The target is an HTH arsR-type domain-containing protein.

Target sequence: MNAMDVALICKALGDANRLEIVQMLSDGEKCGCKLLERFEITQPTLSHHMKILVGCGLVNDRKEGKWHHYSLNCETLMNYKHFIESLTCLGCGDGDCCK

Starting nanobody, numbered sequentially along the chain: QVQLVESGGGLVQAGGSLRLSCAASGRTFDIAAMGWFRQAPGKEREIVGAIISVDSKTYYADSVRGRVTISRDYAQNTVYLQMNSLKPEDTAVYYCAAIDLERGISGWEEEEFAYWGQGTQVTVSS

Modelled complex:
């Protein structure tokens, strides 16, 4: 997973509702109706958020007739977390680093 | 402003193979997916398949499943369509298209694709 992929995911997670949706999916697959019960948002607004989460690769959309069942893409999430963990602060120390 | 340029089209005999390429340039960092559409004379444009940028998951239309493969080269921002066992009914103009993250991915409908190439002709003779 490269920085361009990670940037796409960061853009998708740059919304409080989408962050909460990802948290809700952490314990298993859920239908859109279940997600909608948790939020004070309209169905079109939820659909928009889910399209973005699917588009960045964090969420899988399993269609069953007109039903949408959403789950986390665990491999994508793990790779994203690994990239973020590799970002370390080694400090500049005392001296002329970026002061 | 993404520009998409297709190449690799041409004339091929039935049963043959062809590989199309689509190079993306410009502001490509917001592309969520790239895909291929085709339009035969007198017919509506239809999806062939697509690939998601981050997880490389692919989608294929039923009409071509098993005969095509979509792959990508991250370093070149290029997507390929490998077509095998070509039939005269595969004759069409093939278009590369891309989905912007702000649109998101839902059902692979033509309206989800924000950017389009000019198309490349594929002709399958028998």
């Amino acid at each position: 997973m490269n920085a361009m992929d990670v940037a796409l995911i960061c853009k998708a997670l740059g919304d409080a509702n989408r962050l909460e949706i990802v948290q809700m999916l952490s314990d298993g697959e859920k239908c859109g109706c279940k997600l909608l019960e948790r939020f004070e948002i309209t169905q079109p607004t939820l659909s928009h958020h889910m399209k973005i989460l699917v588009g960045c690769g964090l969420v899988n959309d399993r269609k069953e007739g007109k039903w949408h069942h959403y789950s986390l893409n665990c491999e994508t999430l793990m790779n994203y977390k690994h990239f973020i963990e590799s970002l370390t602060c080694l400090g500049c120390g005392d001296g002329d680093c970026c002061k | 402003q993404v520009q998409l340029v297709e190449s690799g089209g041409g004339l091929v005999q039935a049963g043959g193979s062809l590989r199309l390429s689509c190079a993306a340039s410009g502001r490509t960092f917001d592309i969520a997916a790239m895909g291929w559409f085709r339009q035969a004379p007198g017919k509506e444009r239809e999806i062939v398949g697509a690939i998601i940028s981050v997880d490389s998951k692919t989608y294929y239309a039923d009409s071509v499943r098993g005969r095509v493969t979509i792959s990508r080269d991250y370093a070149q921002n290029t997507v390929y369509l490998q077509m095998n066992s070509l039939k005269p009914e595969d004759t069409a103009v093939y278009y590369c298209a891309a989905i912007d993250l702000e649109r998101g991915i839902s059902g692979w409908e033509e309206e989800e694709f924000a950017y389009w190439g000019q198309g490349t002709q594929v002709t399958v003779s028998s």

All structures and binding outcomes here come from computational prediction, not from measurement.

Q: I105F replaces the binder's CDR3 Ile105, which packs against target Val54 and Gly55 and forms a backbone hydrogen bond with Lys51. What is the predicted effect on binding?

A: Decline. The drop is large, with no reliable pose. The aromatic ring may be too bulky here.

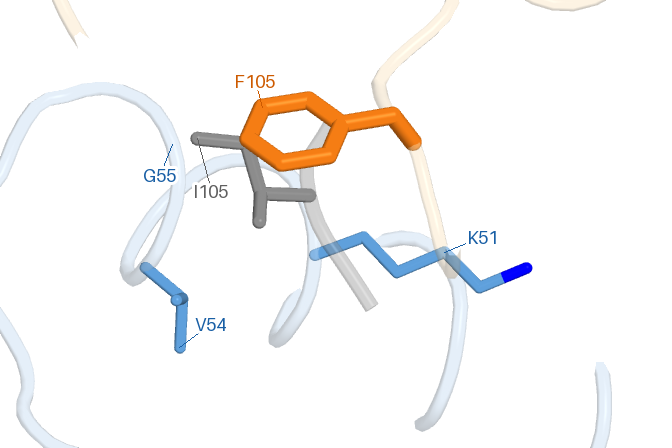
I105F beside target Lys51, Val54 and Gly55, with the old side chain gray, the new one orange and target residues blue. Each close-up shows one of several predicted models, with close polar atoms joined by dashes; the text follows the consensus of the predictions, so the two can differ.

Q: L101T replaces CDR3 Leu101, which rests on target Leu8, Ile52, Gly55 and Cys56. Is the variant predicted to lose affinity?

A: Yes, heavily, and its placement is uncertain. Threonine is probably too short and polar for this hydrophobic patch.

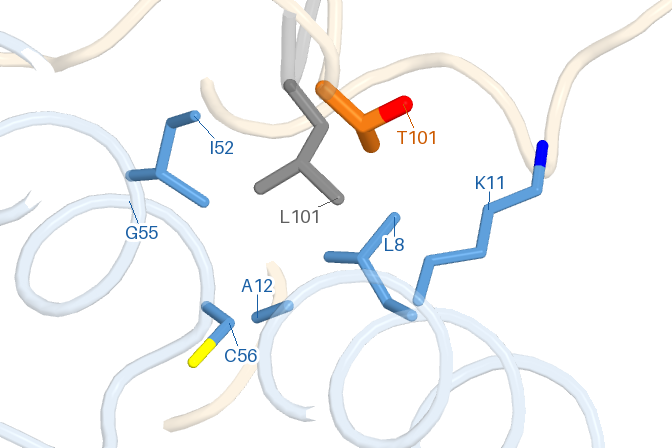
L101T overlaid on the parent's pose, near target Leu8, Ile52 and Cys56.

Q: Does L101N, at the same patch, enhance predicted binding?

A: No, it is greatly diminished, again without a dependable pose. Asparagine approaches leucine's size, suggesting that nonpolar character matters.

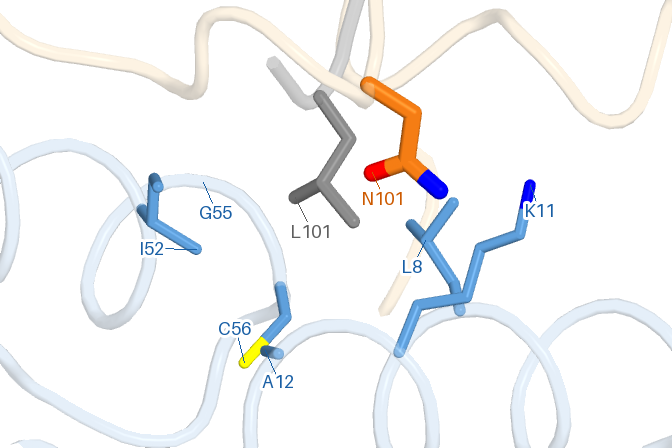
L101N overlaid on the parent's pose, near target Leu8, Ile52 and Cys56.

Q: L101H offers that patch a ring. What word describes the predicted consequence?

A: Decline. The loss is milder but clear, and the pose is uncertain. A flat, polar ring likely substitutes poorly for leucine.

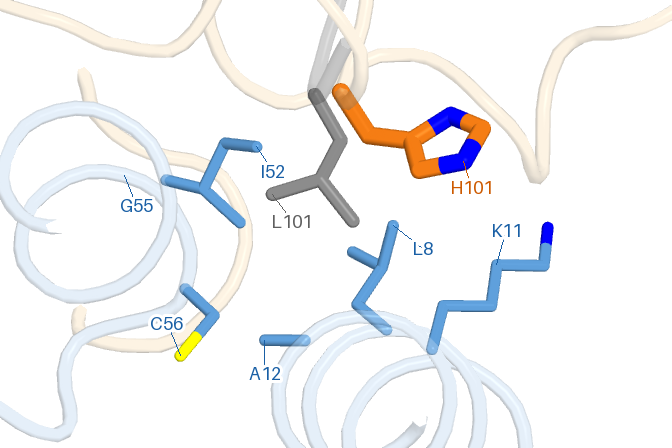
L101H with target Leu8, Ile52, Gly55 and Cys56.

Q: E102D shortens CDR3 Glu102, which only grazes target His48 and Ile52. Is predicted affinity lost?

A: No, it is preserved. Aspartate also brushes target Lys11 but seems just as peripheral. The parent is unchanged.

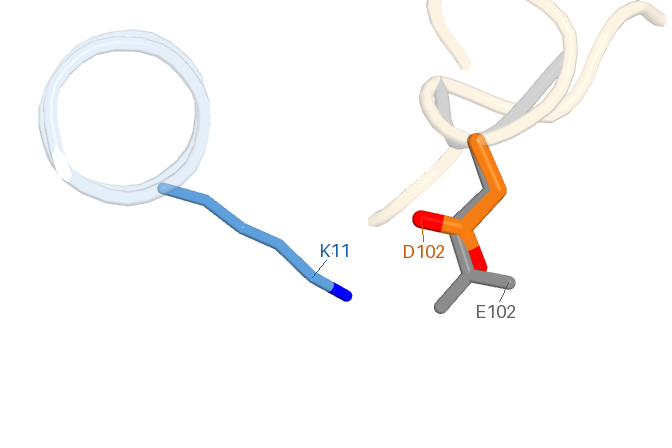
E102D beside target Lys11.

Q: T28M replaces CDR1 Thr28, in faint contact with target Met4. Is modelled binding enhanced?

A: No, it is essentially unaltered. Despite its length, methionine also only skims Met4, and it is not kept.

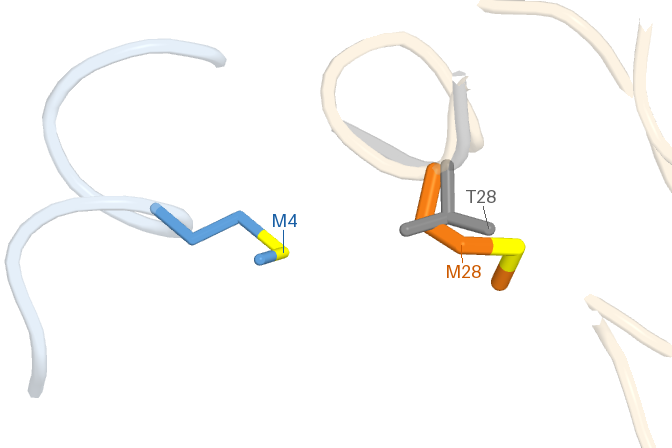
T28M beside target Met4.

Q: D30E lengthens CDR1 Asp30, salt-bridged to target Lys11, while I105L reshapes the side chain on target Val54 and Gly55. What happens to predicted binding?

A: Decline. Glu30 keeps the salt bridge, and Leu105 keeps its Lys51 hydrogen bond and Val54 packing but leaves Gly55. That lost packing may matter, though this variant cannot separate the mutations.

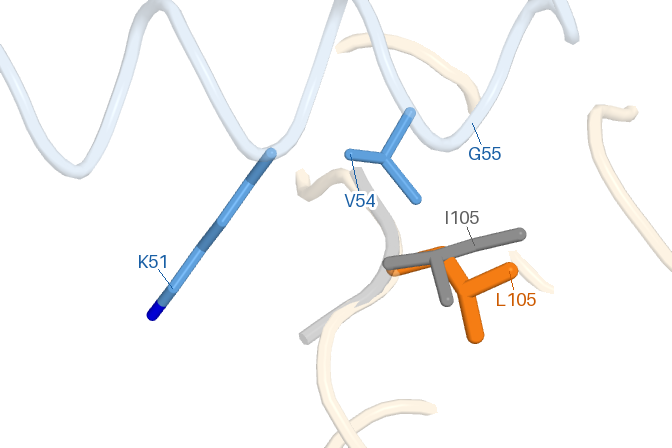
I105L with target Lys51, Val54 and Gly55.

Q: D55Y replaces CDR2 Asp55, hydrogen-bonded to target Asn73, and L101P puts proline at the hydrophobic patch. Does predicted affinity fall?

A: Yes, sharply, and no trustworthy pose emerges. Proline could distort CDR3, but tyrosine, which removes the aspartate's hydrogen-bonding group, may share the blame.

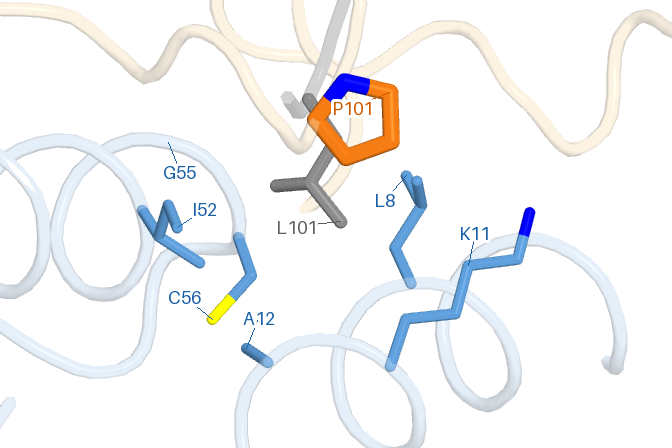
L101P with target Leu8, Ile52, Gly55 and Cys56.

Q: L101K replaces the leucine on target Leu8, Ile52, Gly55 and Cys56 with a long, charged side chain. Is computed binding enhanced?

A: No, it is strongly diminished, and the placement is unreliable. Burying a positive charge near target Lys11 is probably costly.

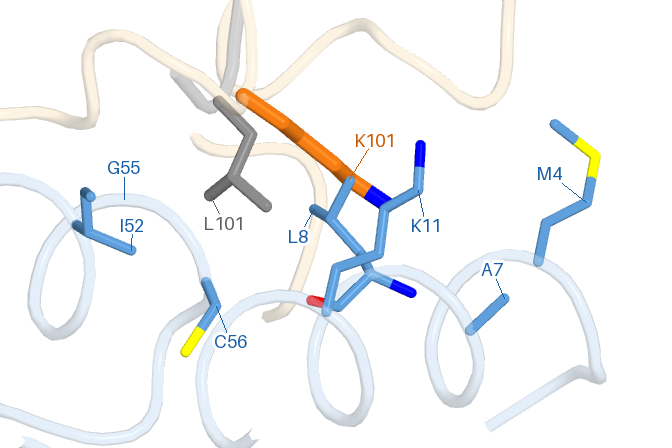
L101K overlaid on the parent's pose, near target Leu8, Lys11 and Ile52.

Q: S53R replaces CDR2 Ser53, which scarcely reaches target Asp5. What verdict sums up the predicted effect?

A: Improvement. Arg53 forms a salt bridge with Asp5, hydrogen-bonds to the target's Met4 backbone and takes over packing on Leu8 from binder Val54. Its length and charge appear to suit this helix, where acidic and hydrophobic residues lie together. This variant becomes the parent.

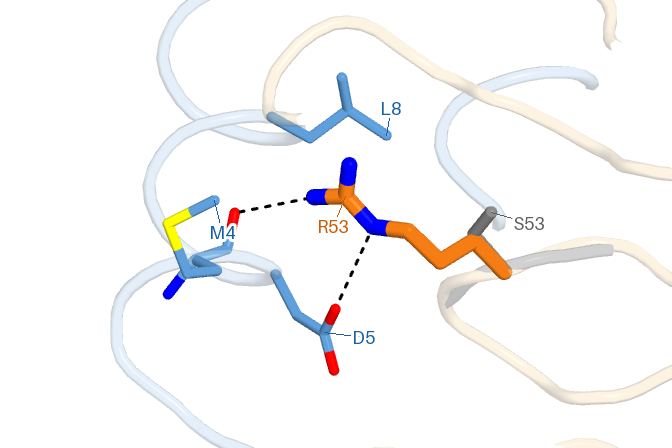
S53R with target Met4, Asp5 and Leu8.

Q: G107Y adds a side chain at CDR3 Gly107, which lightly touches target Lys63. Is affinity predicted to be lost?

A: No, it is gained. Tyr107 lies against target Lys63 and His68 and hydrogen-bonds to His68, probably engaging strand surface that glycine leaves unused. The mutation joins S53R in the parent.

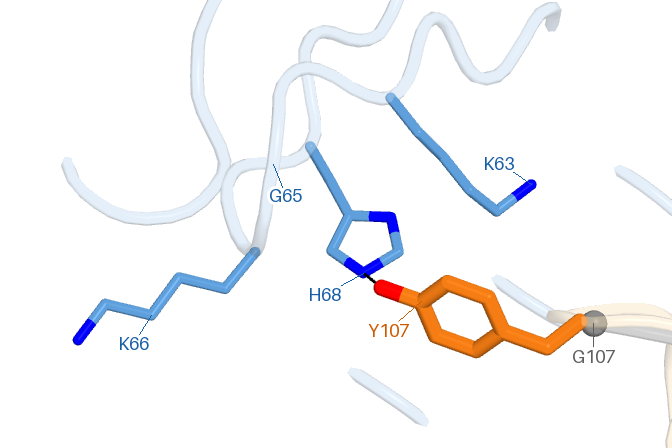
G107Y with target Lys63 and His68.

Q: I105L now comes alone, replacing the isoleucine that meets target Lys51, Val54 and Gly55. Is predicted binding enhanced?

A: No, it is much diminished. Leucine retains those contacts, but binder Leu101 loses its packing on Gly55. Moving the side chain's branch point may subtly shift the loop.

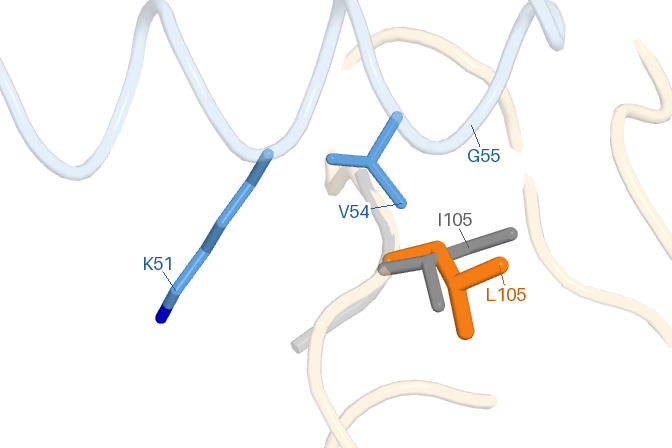
I105L with target Lys51, Val54 and Gly55.

Q: F29A trims CDR1 Phe29, which grazes target Met4 and Leu8, and I52Q replaces CDR2 Ile52, which grazes target Gly55. What is the predicted result?

A: Improvement. Ala29 keeps the same faint contacts, while Gln52 hydrogen-bonds to the backbone of target Val54. That bond is a plausible reason, but neither mutation is tested alone. Both enter the parent.

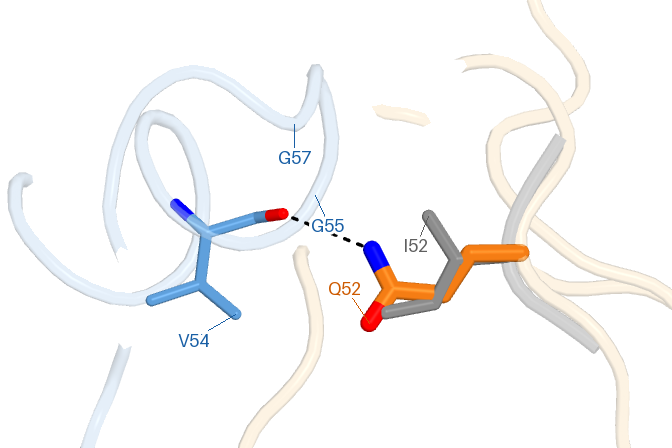
I52Q with target Val54, Gly55 and Gly57.

Q: A29S adds a hydroxyl near target Met4 and Leu8, and Y107D replaces the tyrosine on target Lys63 and His68. Does the variant lose predicted affinity?

A: No, affinity holds. Ser29 stays marginal, now also brushing target Lys11, and Asp107 trades the tyrosine's contacts for a salt bridge with Lys63, which may compensate. The parent stays.

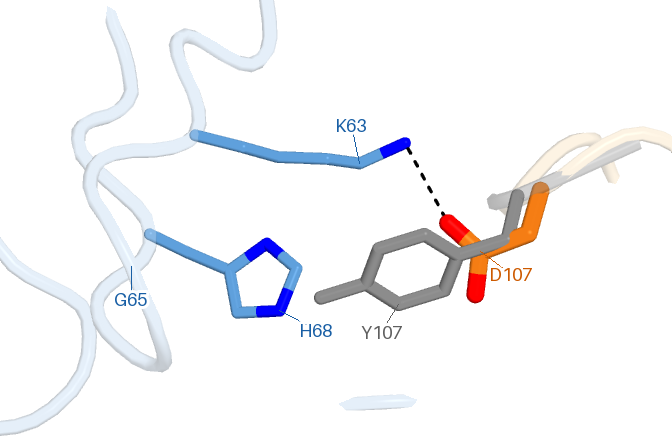
Y107D with target Lys63 and His68.

Q: R53N replaces the arginine that engages target Met4, Asp5 and Leu8. Is modelled binding enhanced?

A: No, it is diminished. Asn53 hardly reaches Asp5. Binder Val54 returns to Leu8, but apparently cannot make up for the missing salt bridge and hydrogen bond.

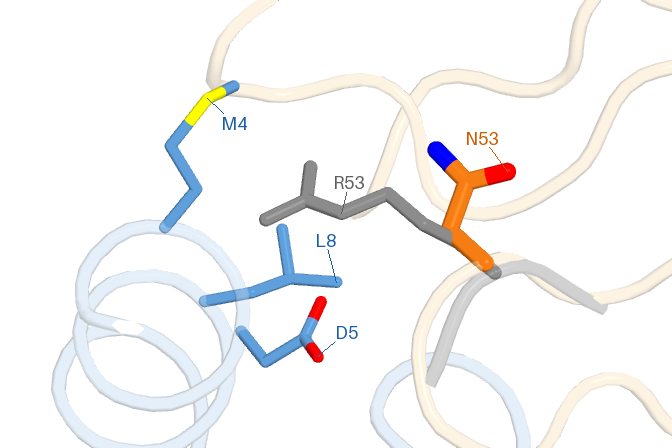
R53N with target Met4, Asp5 and Leu8.

Q: R53V puts a small hydrophobic side chain in that arginine's place. Which word fits the predicted effect?

A: Decline. Valine also only brushes target Asp5, and binder Val54 again covers Leu8. Serine, asparagine and valine all trail arginine, suggesting a need for reach and positive charge.

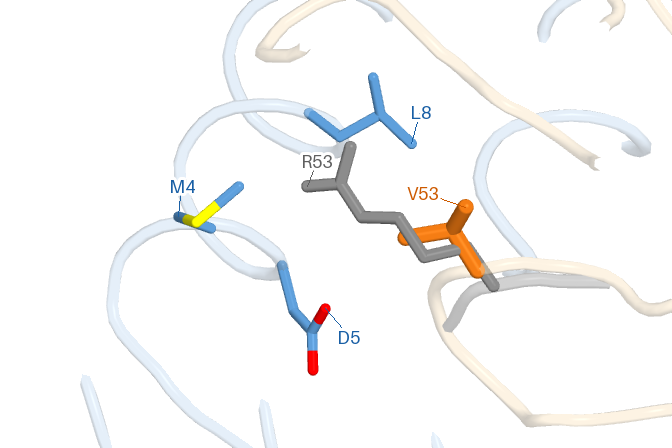
R53V with target Met4, Asp5 and Leu8.

Q: I105L is applied to the parent that now includes Ala29 and Gln52, again at target Lys51, Val54 and Gly55. Is predicted affinity lost?

A: Yes, clearly. Leucine keeps the local contacts, but binder Ser106 loses its backbone hydrogen bond to target Lys63. Each Leu105 variant gives up a different contact, hinting that isoleucine helps position the loop.

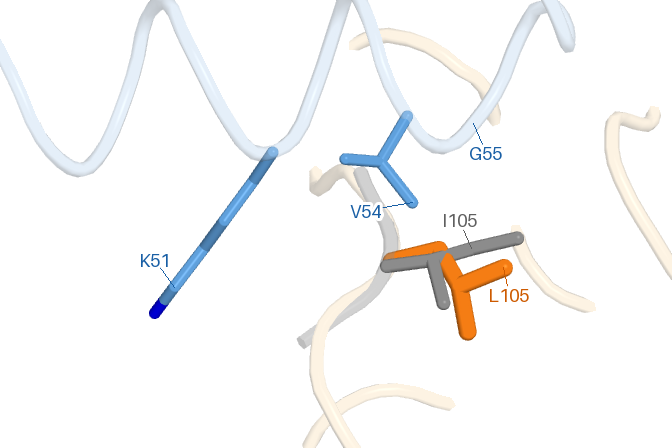
I105L with target Lys51, Val54 and Gly55.

Q: Y107D alone replaces the tyrosine lying on target Lys63 and His68. Is computed binding enhanced?

A: No, it is essentially unaltered. Asp107 again pairs with Lys63, so a salt bridge seems about as useful as tyrosine's packing and hydrogen bond. The parent keeps Tyr107.

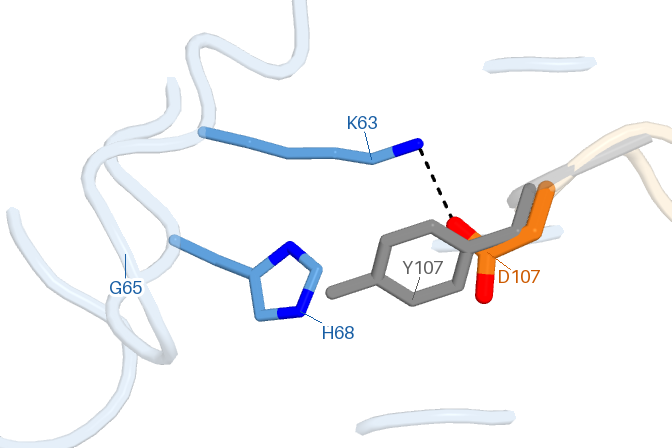
Y107D with target Lys63 and His68.

The best design carries F29A, I52Q, S53R and G107Y. It has a confidently modelled interface and is predicted to bind far better than the starting nanobody.

Final sequence: QVQLVESGGGLVQAGGSLRLSCAASGRTADIAAMGWFRQAPGKEREIVGAIQRVDSKTYYADSVRGRVTISRDYAQNTVYLQMNSLKPEDTAVYYCAAIDLERGISYWEEEEFAYWGQGTQVTVSS

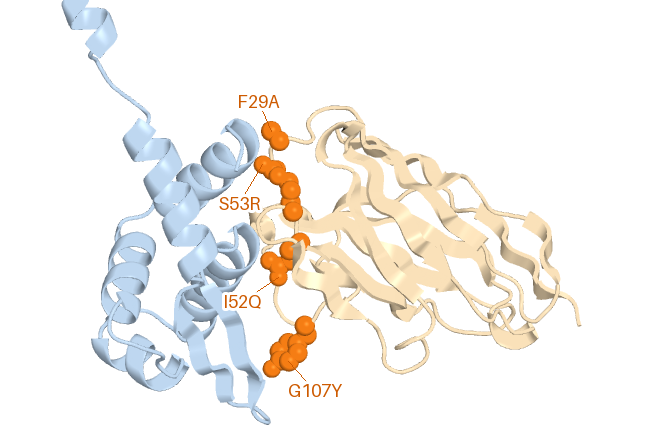
The final complex, with the target pale blue, the binder pale orange and side chains that differ from the start as orange spheres.

The predictions favor an aliphatic core, with binder Leu101 on the target's Leu8, Ile52, Gly55 and Cys56, and binder Ile105 on target Val54 and Gly55. They disfavor polar or charged replacements at 101, and phenylalanine or even leucine at 105.

Around that core, they favor a long, positive side chain at binder position 53 for target Asp5, where short ones do worse, and either tyrosine or aspartate at 107 to engage target Lys63. The best design also pairs Asp30 with target Lys11 and hydrogen-bonds Gln52 to the target's Val54 backbone, Lys57 to target Asn60 and Ser106 to target Lys63, though these contacts are not tested individually. The substitutions tried at peripheral binder positions 28 and 102 make little predicted difference.